The starting design is a nanobody that sits against an SMI1/KNR4 family protein from Gammaproteobacteria, using all three CDRs and part of its framework. All structures and outcomes described here are computed predictions, and none has been measured in an assay.

Target sequence: MDTTKLSDTKLAALSAAHPTLPSEYFAYLRDVGWGEAVSGRMIYSGPVAPQDVYGATFSRTDIVLLGDDLQGYCFGYDRTASAYGETTPSGDWQAWPADKGLRHHVGA

Starting design: QVQLQESGGGLVQAGGSLRLSCVASGRGFITYRAVWFRQAPGKERKFVAAILLDDTSYAESVKGRFTISRDNAKNTVHLQMNSLKPEDTAVYYCHSMVGGGRDGYWGKGTQVTVSS

The two are predicted to dock like this:
Amino acid sequence: MDTTKLSDTKLAALSAAHPTLPSEYFAYLRDVGWGEAVSGRMIYSGPVAPQDVYGATFSRTDIVLLGDDLQGYCFGYDRTASAYGETTPSGDWQAWPADKGLRHHVGA
Amino acid sequence: QVQLQESGGGLVQAGGSLRLSCVASGRGFITYRAVWFRQAPGKERKFVAAILLDDTSYAESVKGRFTISRDNAKNTVHLQMNSLKPEDTAVYYCHSMVGGGRDGYWGKGTQVTVSS
Repeated sequence: MDTTKLSDTKLAALSAAHPTLPSEYFAYLRDVGWGEAVSGRMIYSGPVAPQDVYGATFSRTDIVLLGDDLQGYCFGYDRTASAYGETTPSGDWQAWPADKGLRHHVGA
Repeated sequence: QVQLQESGGGLVQAGGSLRLSCVASGRGFITYRAVWFRQAPGKERKFVAAILLDDTSYAESVKGRFTISRDNAKNTVHLQMNSLKPEDTAVYYCHSMVGGGRDGYWGKGTQVTVSS
């Protein structure tokens, strides 16, 4: 696992900019860090708009991406449903079961 | 269609330096993320370094020796490799998740060979 922790200053700025993201994500960035997780998944240092991955016509406006599996699947958070989930290589969203958090899915 | 092209590999003696480049056609490459991987013969592809916006992350085996950077003006990501060791011998791949579908995520790689 090759990760880099975010500074308190950067975490404060991210939290202020993204009030609907779960505190679990910011705690992960503080305590574990971003980069390559144990599972081989990539955790981002901040949320990414799906339009930057799938193009400007991506229709889901409440989804942000938090990482990917390096093989075409991204994972992220639905801010309206308050749920983690994943996108297929074509951008189709599916929520993950609510009883597992970010660390379970990325193998931290 | 996004296409990735690596360059800058070659043969170098231990202790030497190389600078790899990854050039992408297409939007978002510079403003999203890029990753360098390497694969030695008969081994799995391994993470080397990542850049997302201004944030960088490195595999422990290369910390302090390798530096990933981005040049927005040239739509290019670089990997500066210093203090090279024979263990760094591998094909180095650039990876992006922007555009192009599944097959467009990887370049073809550039060979780095470090002789003792």

Residues are numbered sequentially along each chain, not by an antibody scheme. In the binder's CDR2, Ala50, Leu52, Asp55 and Ser57 gather around target Trp34, and Asp55 forms a salt bridge with target Lys10. In CDR1, Tyr32 lies against target Tyr44, Val48 and Val53, while Arg33 pairs with target Asp68. Framework Phe37 and CDR3 His95 meet target Leu70. This design is the initial running best, and all edits are to the binder.

V35R with D55G is predicted to diminish binding sharply. The variant cannot be placed reliably on the target. Glycine removes the side chain that paired with target Lys10 and hydrogen-bonded to target Ser45, and arginine puts a long, charged group where valine grazed target Met42. Either change could be responsible.

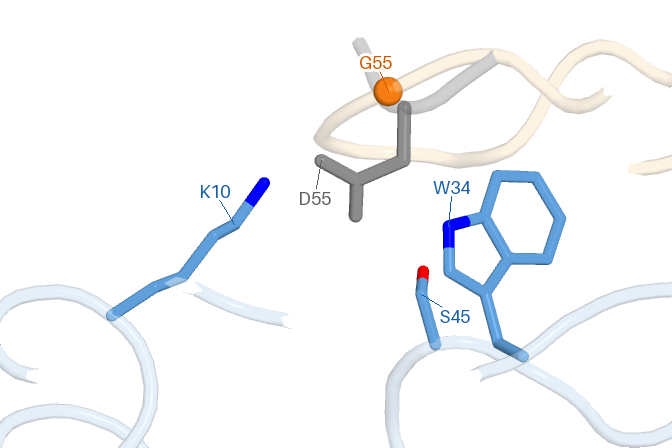
D55G, with the variant laid onto the earlier pose, showing the old side chain in gray, the new residue in orange and target Lys10, Trp34 and Ser45 in blue. These views use one predicted model apiece and draw its polar contacts as dashes; the text follows the consensus of the predictions, so the two can differ.

Together, S57F and Y105D are expected to reduce affinity. Phe57 exchanges serine's hydrogen bond to target Thr4 for packing against target Trp34, Gly35 and Met42, while Asp105 loses the tyrosine's contact with target Gly72. The binder shifts, and its Tyr32 leaves target Tyr44 and Val48. The new ring may be too bulky for the original pose, though the CDR3 edit could also contribute.

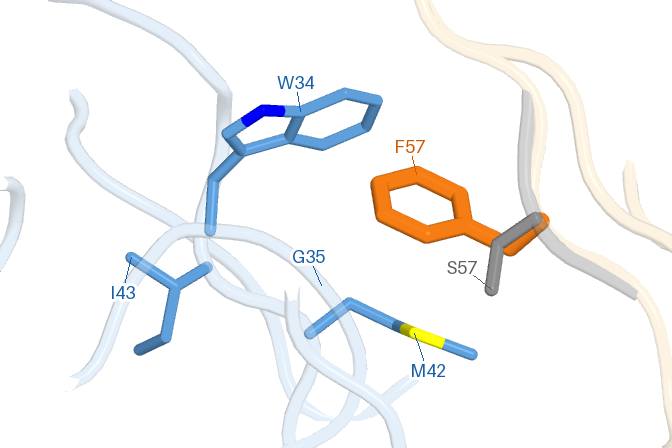
S57F near target Trp34, Gly35 and Met42, with the old binder laid onto the new pose.

A variant carrying Y32L, L53G, S57N and G104A leaves predicted binding about the same. Asn57 keeps the hydrogen bond to target Thr4 and adds others to the backbone of target Asp2 and Trp34, and Ala104 reaches target Gln71. These gains may be offset by Leu32, which gives up the tyrosine's hold on target Tyr44 and only brushes target Val48. Binder position 53 has no lasting contact either way.

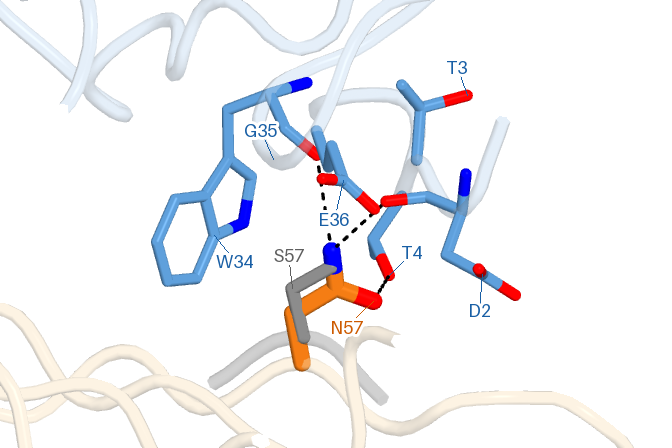
S57N beside target Asp2, Thr3, Thr4 and Trp34.

Combining I51L, D55S, T56V and A59F is expected to reduce affinity greatly. No dependable pose emerges. Binder Ile51, Thr56 and Ala59 made only glancing contacts, whereas Asp55 supplied a charge that serine cannot offer target Lys10. Loss of that salt bridge is a plausible cause, as with D55G, but neither variant isolates it.

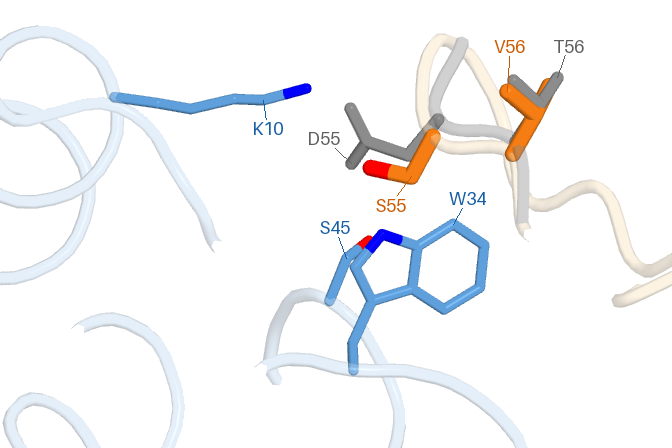
D55S and T56V near target Lys10, Trp34 and Ser45, with the variant laid onto the earlier pose.

L52M with S57V is predicted to boost binding. Met52 lies against target Trp34 and Tyr44, as leucine did. Val57 trades the hydrogen bond to target Thr4 for packing against target Thr3, Thr4 and Trp34, which suggests that a compact nonpolar group suits the threonine methyls and the indole ring. Elsewhere, binder Arg33 gains contact with target Tyr44, while binder Tyr32 moves from that residue to target Asp52. Both edits are carried forward in the new running best.

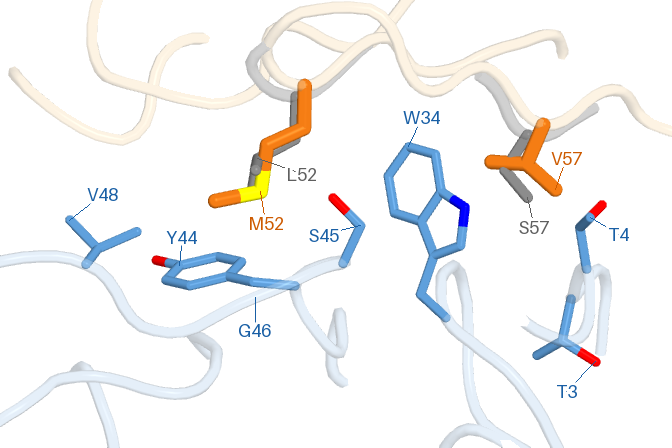
S57V and L52M among target Thr3, Thr4, Trp34 and Tyr44.

Adding Y32L and G99I is expected to leave affinity essentially unchanged. Leu32 keeps the contact with target Asp52 and adds target Val48 and Val53, and Ile99 reaches that same Val53 where glycine had no stable contact. Binder Met97, however, leaves target Tyr44 and Val48 for target Asp68, so nonpolar packing may simply be redistributed. The edits are not kept.

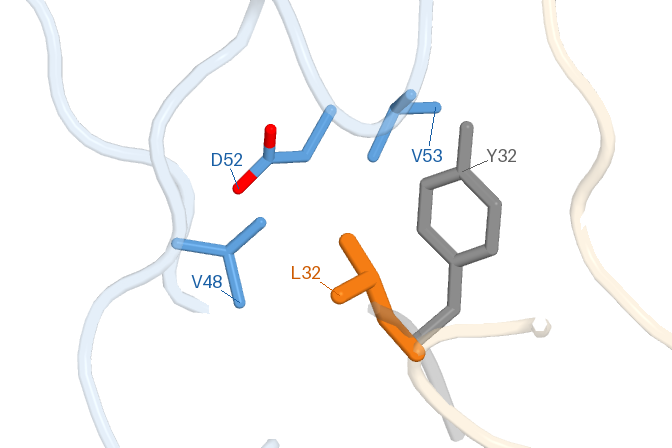
Y32L beside target Val48, Asp52 and Val53.

With R27L, Y32T, M52W and Y105F, binding is predicted to diminish steeply. The binder's position becomes uncertain. Leucine cannot make the hydrogen bond from Arg27 to the backbone of target Val53, threonine has less reach toward target Asp52, and tryptophan may crowd target Trp34 and Tyr44. Y105F, next to target Gly72, removes only a hydroxyl, but the separate effects are unknown.

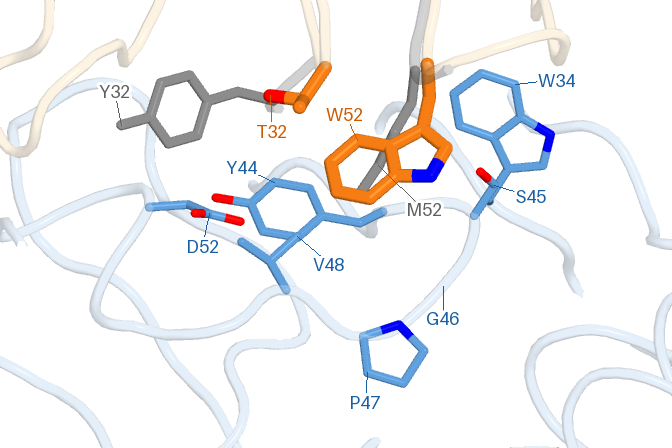
M52W and Y32T with target Trp34, Tyr44, Val48 and Asp52.

The set R33Y, A50G, M52I and R102P is expected to reduce affinity by a large margin. Tyr33 still touches target Tyr44 but cannot form the salt bridge with target Asp68, and Gly50 lacks the methyl that rested on target Trp34. Ile52 retains methionine's packing partners and adds a backbone hydrogen bond to target Ser45, while Pro102 only skims the surface. The lost charge pair and methyl seem the likeliest causes.

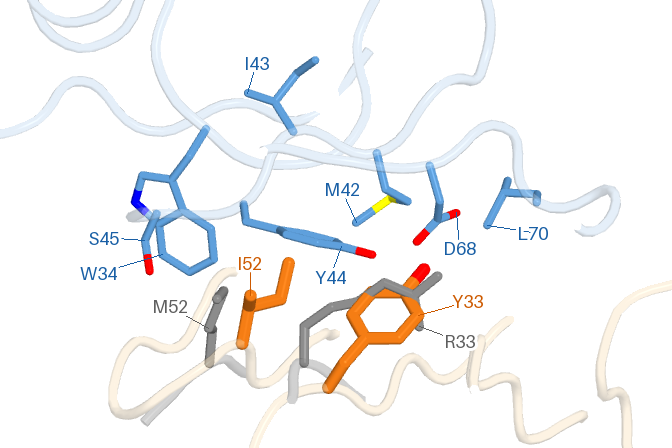
M52I and R33Y with target Trp34, Tyr44, Ser45 and Asp68.

T31I, Y32L, M52L and V57A together are predicted to diminish binding strongly. Ile31 stays off the target, Leu32 keeps the contact with target Asp52, and Leu52 extends its packing to target Ser45 and Val48. Ala57 holds target Trp34 but no longer reaches target Thr3 or Thr4, and binder His95 loses its hydrogen bond to the backbone of target Leu70. These losses may contribute, although they do not clearly explain so large a drop.

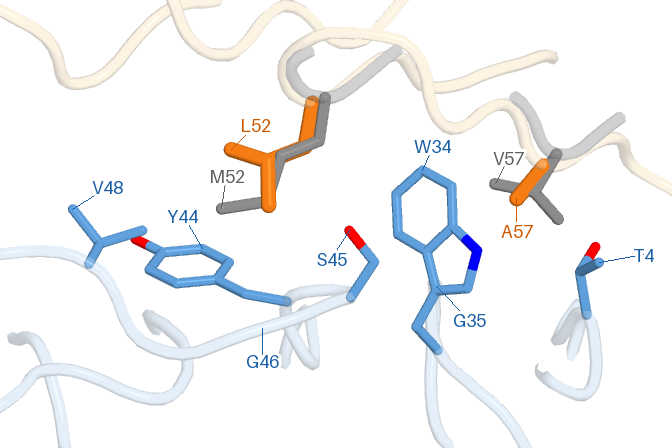
M52L and V57A with target Thr4, Trp34, Tyr44, Ser45 and Val48.

Pairing M97E with R102K is expected to reduce affinity. Met97 lay against target Tyr44, Val48 and Val53, whereas Glu97 sits close to the negatively charged target Asp68. Repulsion and lost nonpolar packing probably outweigh its new hydrogen bond to the backbone of target Gly72. Lys102 makes only marginal contact.

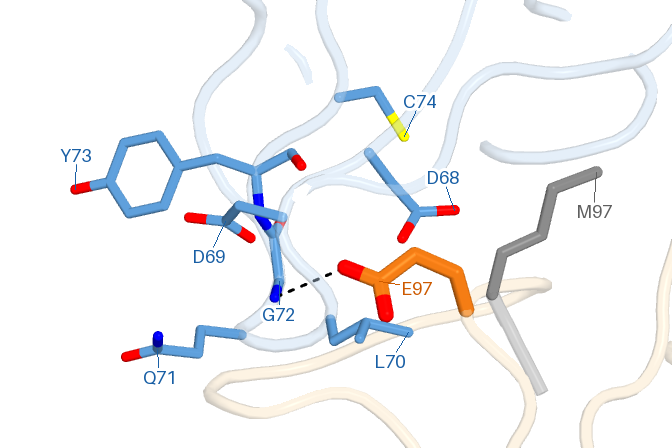
M97E near target Asp68, Leu70 and Gly72.

For T31V, Y58F, A59G and H95D, the prediction is little change in binding. Binder position 31 remains off the target, and positions 58 and 59 still just graze target Asp2. Asp95 loses histidine's hydrogen bond and most of its contact with target Leu70, from which binder Phe37 also withdraws, while binder Val35 gains packing on target Met42. The histidine's contacts thus appear dispensable here. The running best stands.

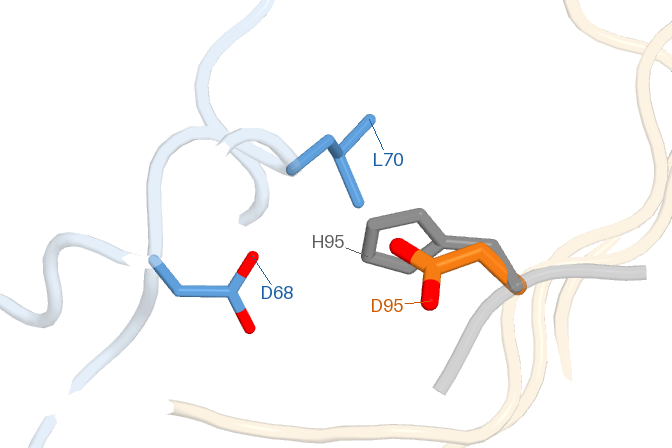
H95D beside target Asp68 and Leu70.

Introducing Y32L, M52L, L53G and V57D is expected to reduce affinity severely. The variant has no trustworthy pose. The first three substitutions give residues that were tolerated together alongside Asn57, so suspicion falls on Asp57. A carboxylate would probably be costly to bury where valine lay against target Thr3, Thr4 and Trp34.

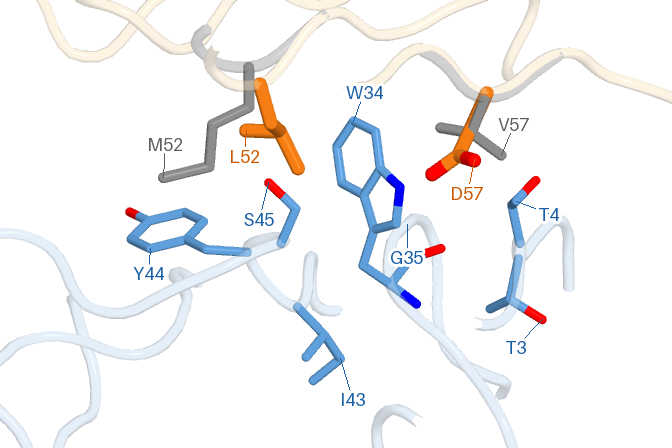
M52L and V57D near target Thr3, Thr4, Trp34 and Tyr44, with the variant laid onto the earlier pose.

The combination F29Y, I30T, V98F and D103G is predicted to boost binding. Contacts at the edited sites do not explain the gain: binder positions 29, 30 and 103 have no stable partner before or after, and Phe98 only brushes target Val53. The effect may come through loop shape. Binder Tyr32 regains its hydrogen bond and packing with target Tyr44, and binder Val35 settles on target Met42, although binder His95 loses its hydrogen bond and binder Met97 leaves target Tyr44. All four edits pass into the running best.

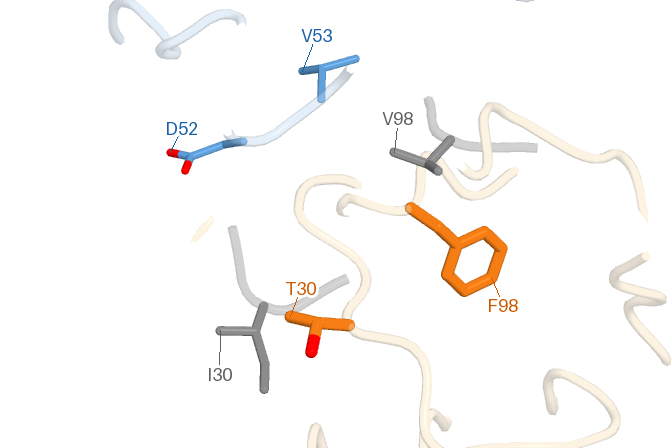
V98F and I30T, shown with target Asp52 and Val53.

On this background, Y32L and G99I are expected to enhance affinity. Leu32 gives up target Tyr44 and Val53 but keeps target Val48, and Ile99 rests against target Asp52, which glycine hardly reached. Binder Met97 gains packing on target Val53, and binder Arg102 forms a hydrogen bond with that residue, backbone to backbone. The same pair was neutral earlier, so its value appears to depend on the intervening CDR1 and CDR3 edits, perhaps through how CDR3 lies along the target. This variant becomes the running best.

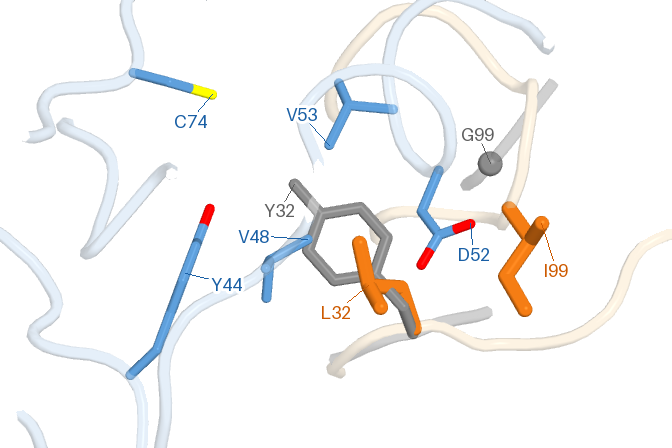
Y32L and G99I among target Tyr44, Val48, Asp52 and Val53.

A variant with A50G, M52I, Y58P and I99V is predicted to diminish binding greatly. Ile52 and Val99 keep the partners of the residues they replace, but Gly50 again loses contact with target Trp34. Pro58, which scarcely meets the target, may strain the CDR2 backbone. Both variants containing A50G and M52I fare very poorly, so the missing methyl is a reasonable suspect, though isoleucine's branched shape cannot be excluded.

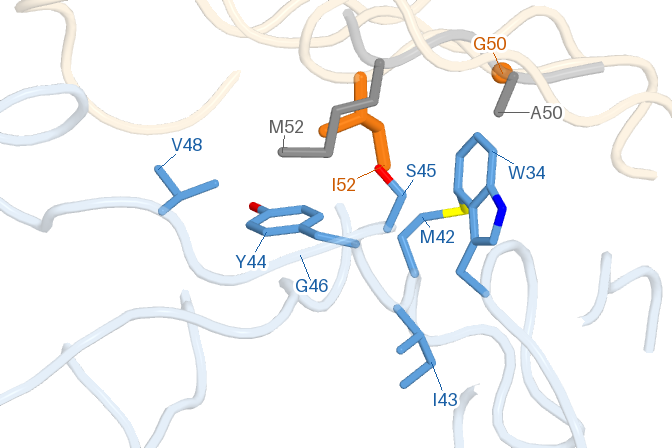
M52I and A50G with target Trp34, Met42 and Tyr44.

F98A and G100N are together expected to reduce affinity. Ala98 touches target Asp52 and Val53 only lightly, as phenylalanine did, and Asn100 preserves the backbone hydrogen bond to target Asp52. The visible loss is elsewhere, between binder Leu32 and target Val48. The ring or the flexible glycine may help arrange the loops, but the direct contacts offer no explanation.

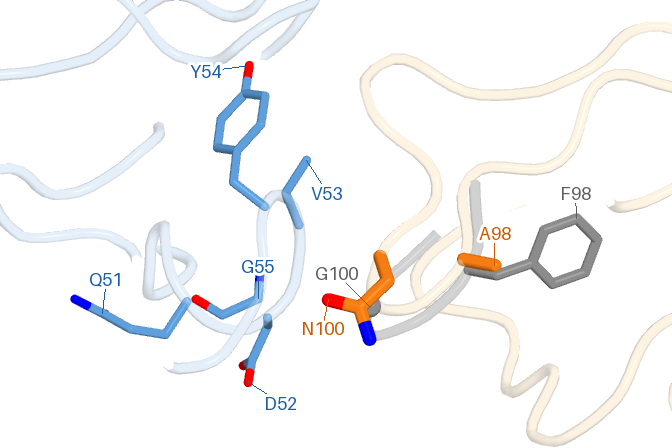
G100N and F98A near target Gln51, Asp52 and Val53.

Making M52L and V57A is predicted to diminish binding. Leu52 meets target Trp34 and Tyr44 just as methionine does, while Ala57 keeps target Trp34 and loses target Thr3 and Thr4. That loss also occurred in the earlier variant containing this pair. It supports the inference that valine's extra reach matters, without ruling out a role for methionine.

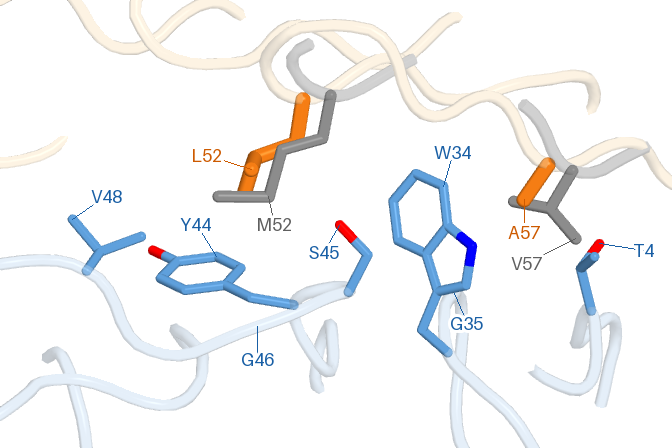
M52L and V57A beside target Thr4, Trp34 and Tyr44.

The best design overall carries F29Y, I30T, Y32L, L52M, S57V, V98F, G99I and D103G. Its interface is modelled with confidence, and it is predicted to bind far better than the starting design.

Final design: QVQLQESGGGLVQAGGSLRLSCVASGRGYTTLRAVWFRQAPGKERKFVAAIMLDDTVYAESVKGRFTISRDNAKNTVHLQMNSLKPEDTAVYYCHSMFIGGRGGYWGKGTQVTVSS

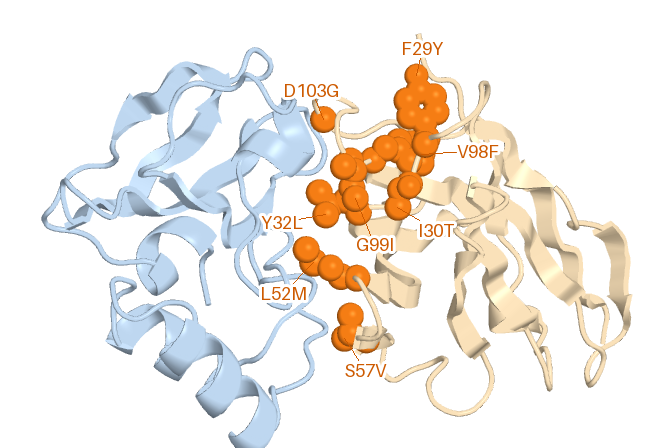
The whole final complex, with the target in pale blue, the binder in pale orange and the side chains that differ from the start as orange spheres.

The predictions favor a binder that surrounds target Trp34 with closely fitted nonpolar side chains: a small alanine at 50, a flexible methionine at 52 that also reaches target Tyr44, and a valine at 57 that extends to target Thr3 and Thr4. They favor keeping an acidic residue at binder position 55 for target Lys10 and a basic one at 33 for target Asp68. Binder Val35 and Phe47 cover target Met42, and binder Phe37, His95 and Trp106 meet target Leu70, although the histidine appears replaceable. Around target Val48, Asp52 and Val53, the preferred arrangement has nonpolar residues at binder positions 32, 97 and 99, with the backbone of binder residues 100 to 102 supplying hydrogen bonds. Leu32 and Ile99 help only once the accompanying loop edits are present.

Because edits always come in groups, the liabilities of single residues remain inferences. The predictions disfavor variants that remove either salt bridge, strip the methyl from binder position 50, or place an acid at 57 or 97. They also count against variants with arginine at 35, tryptophan at 52, or a residue at 57 as small as alanine or as large as phenylalanine, and against replacing binder Phe98 and Gly100 together.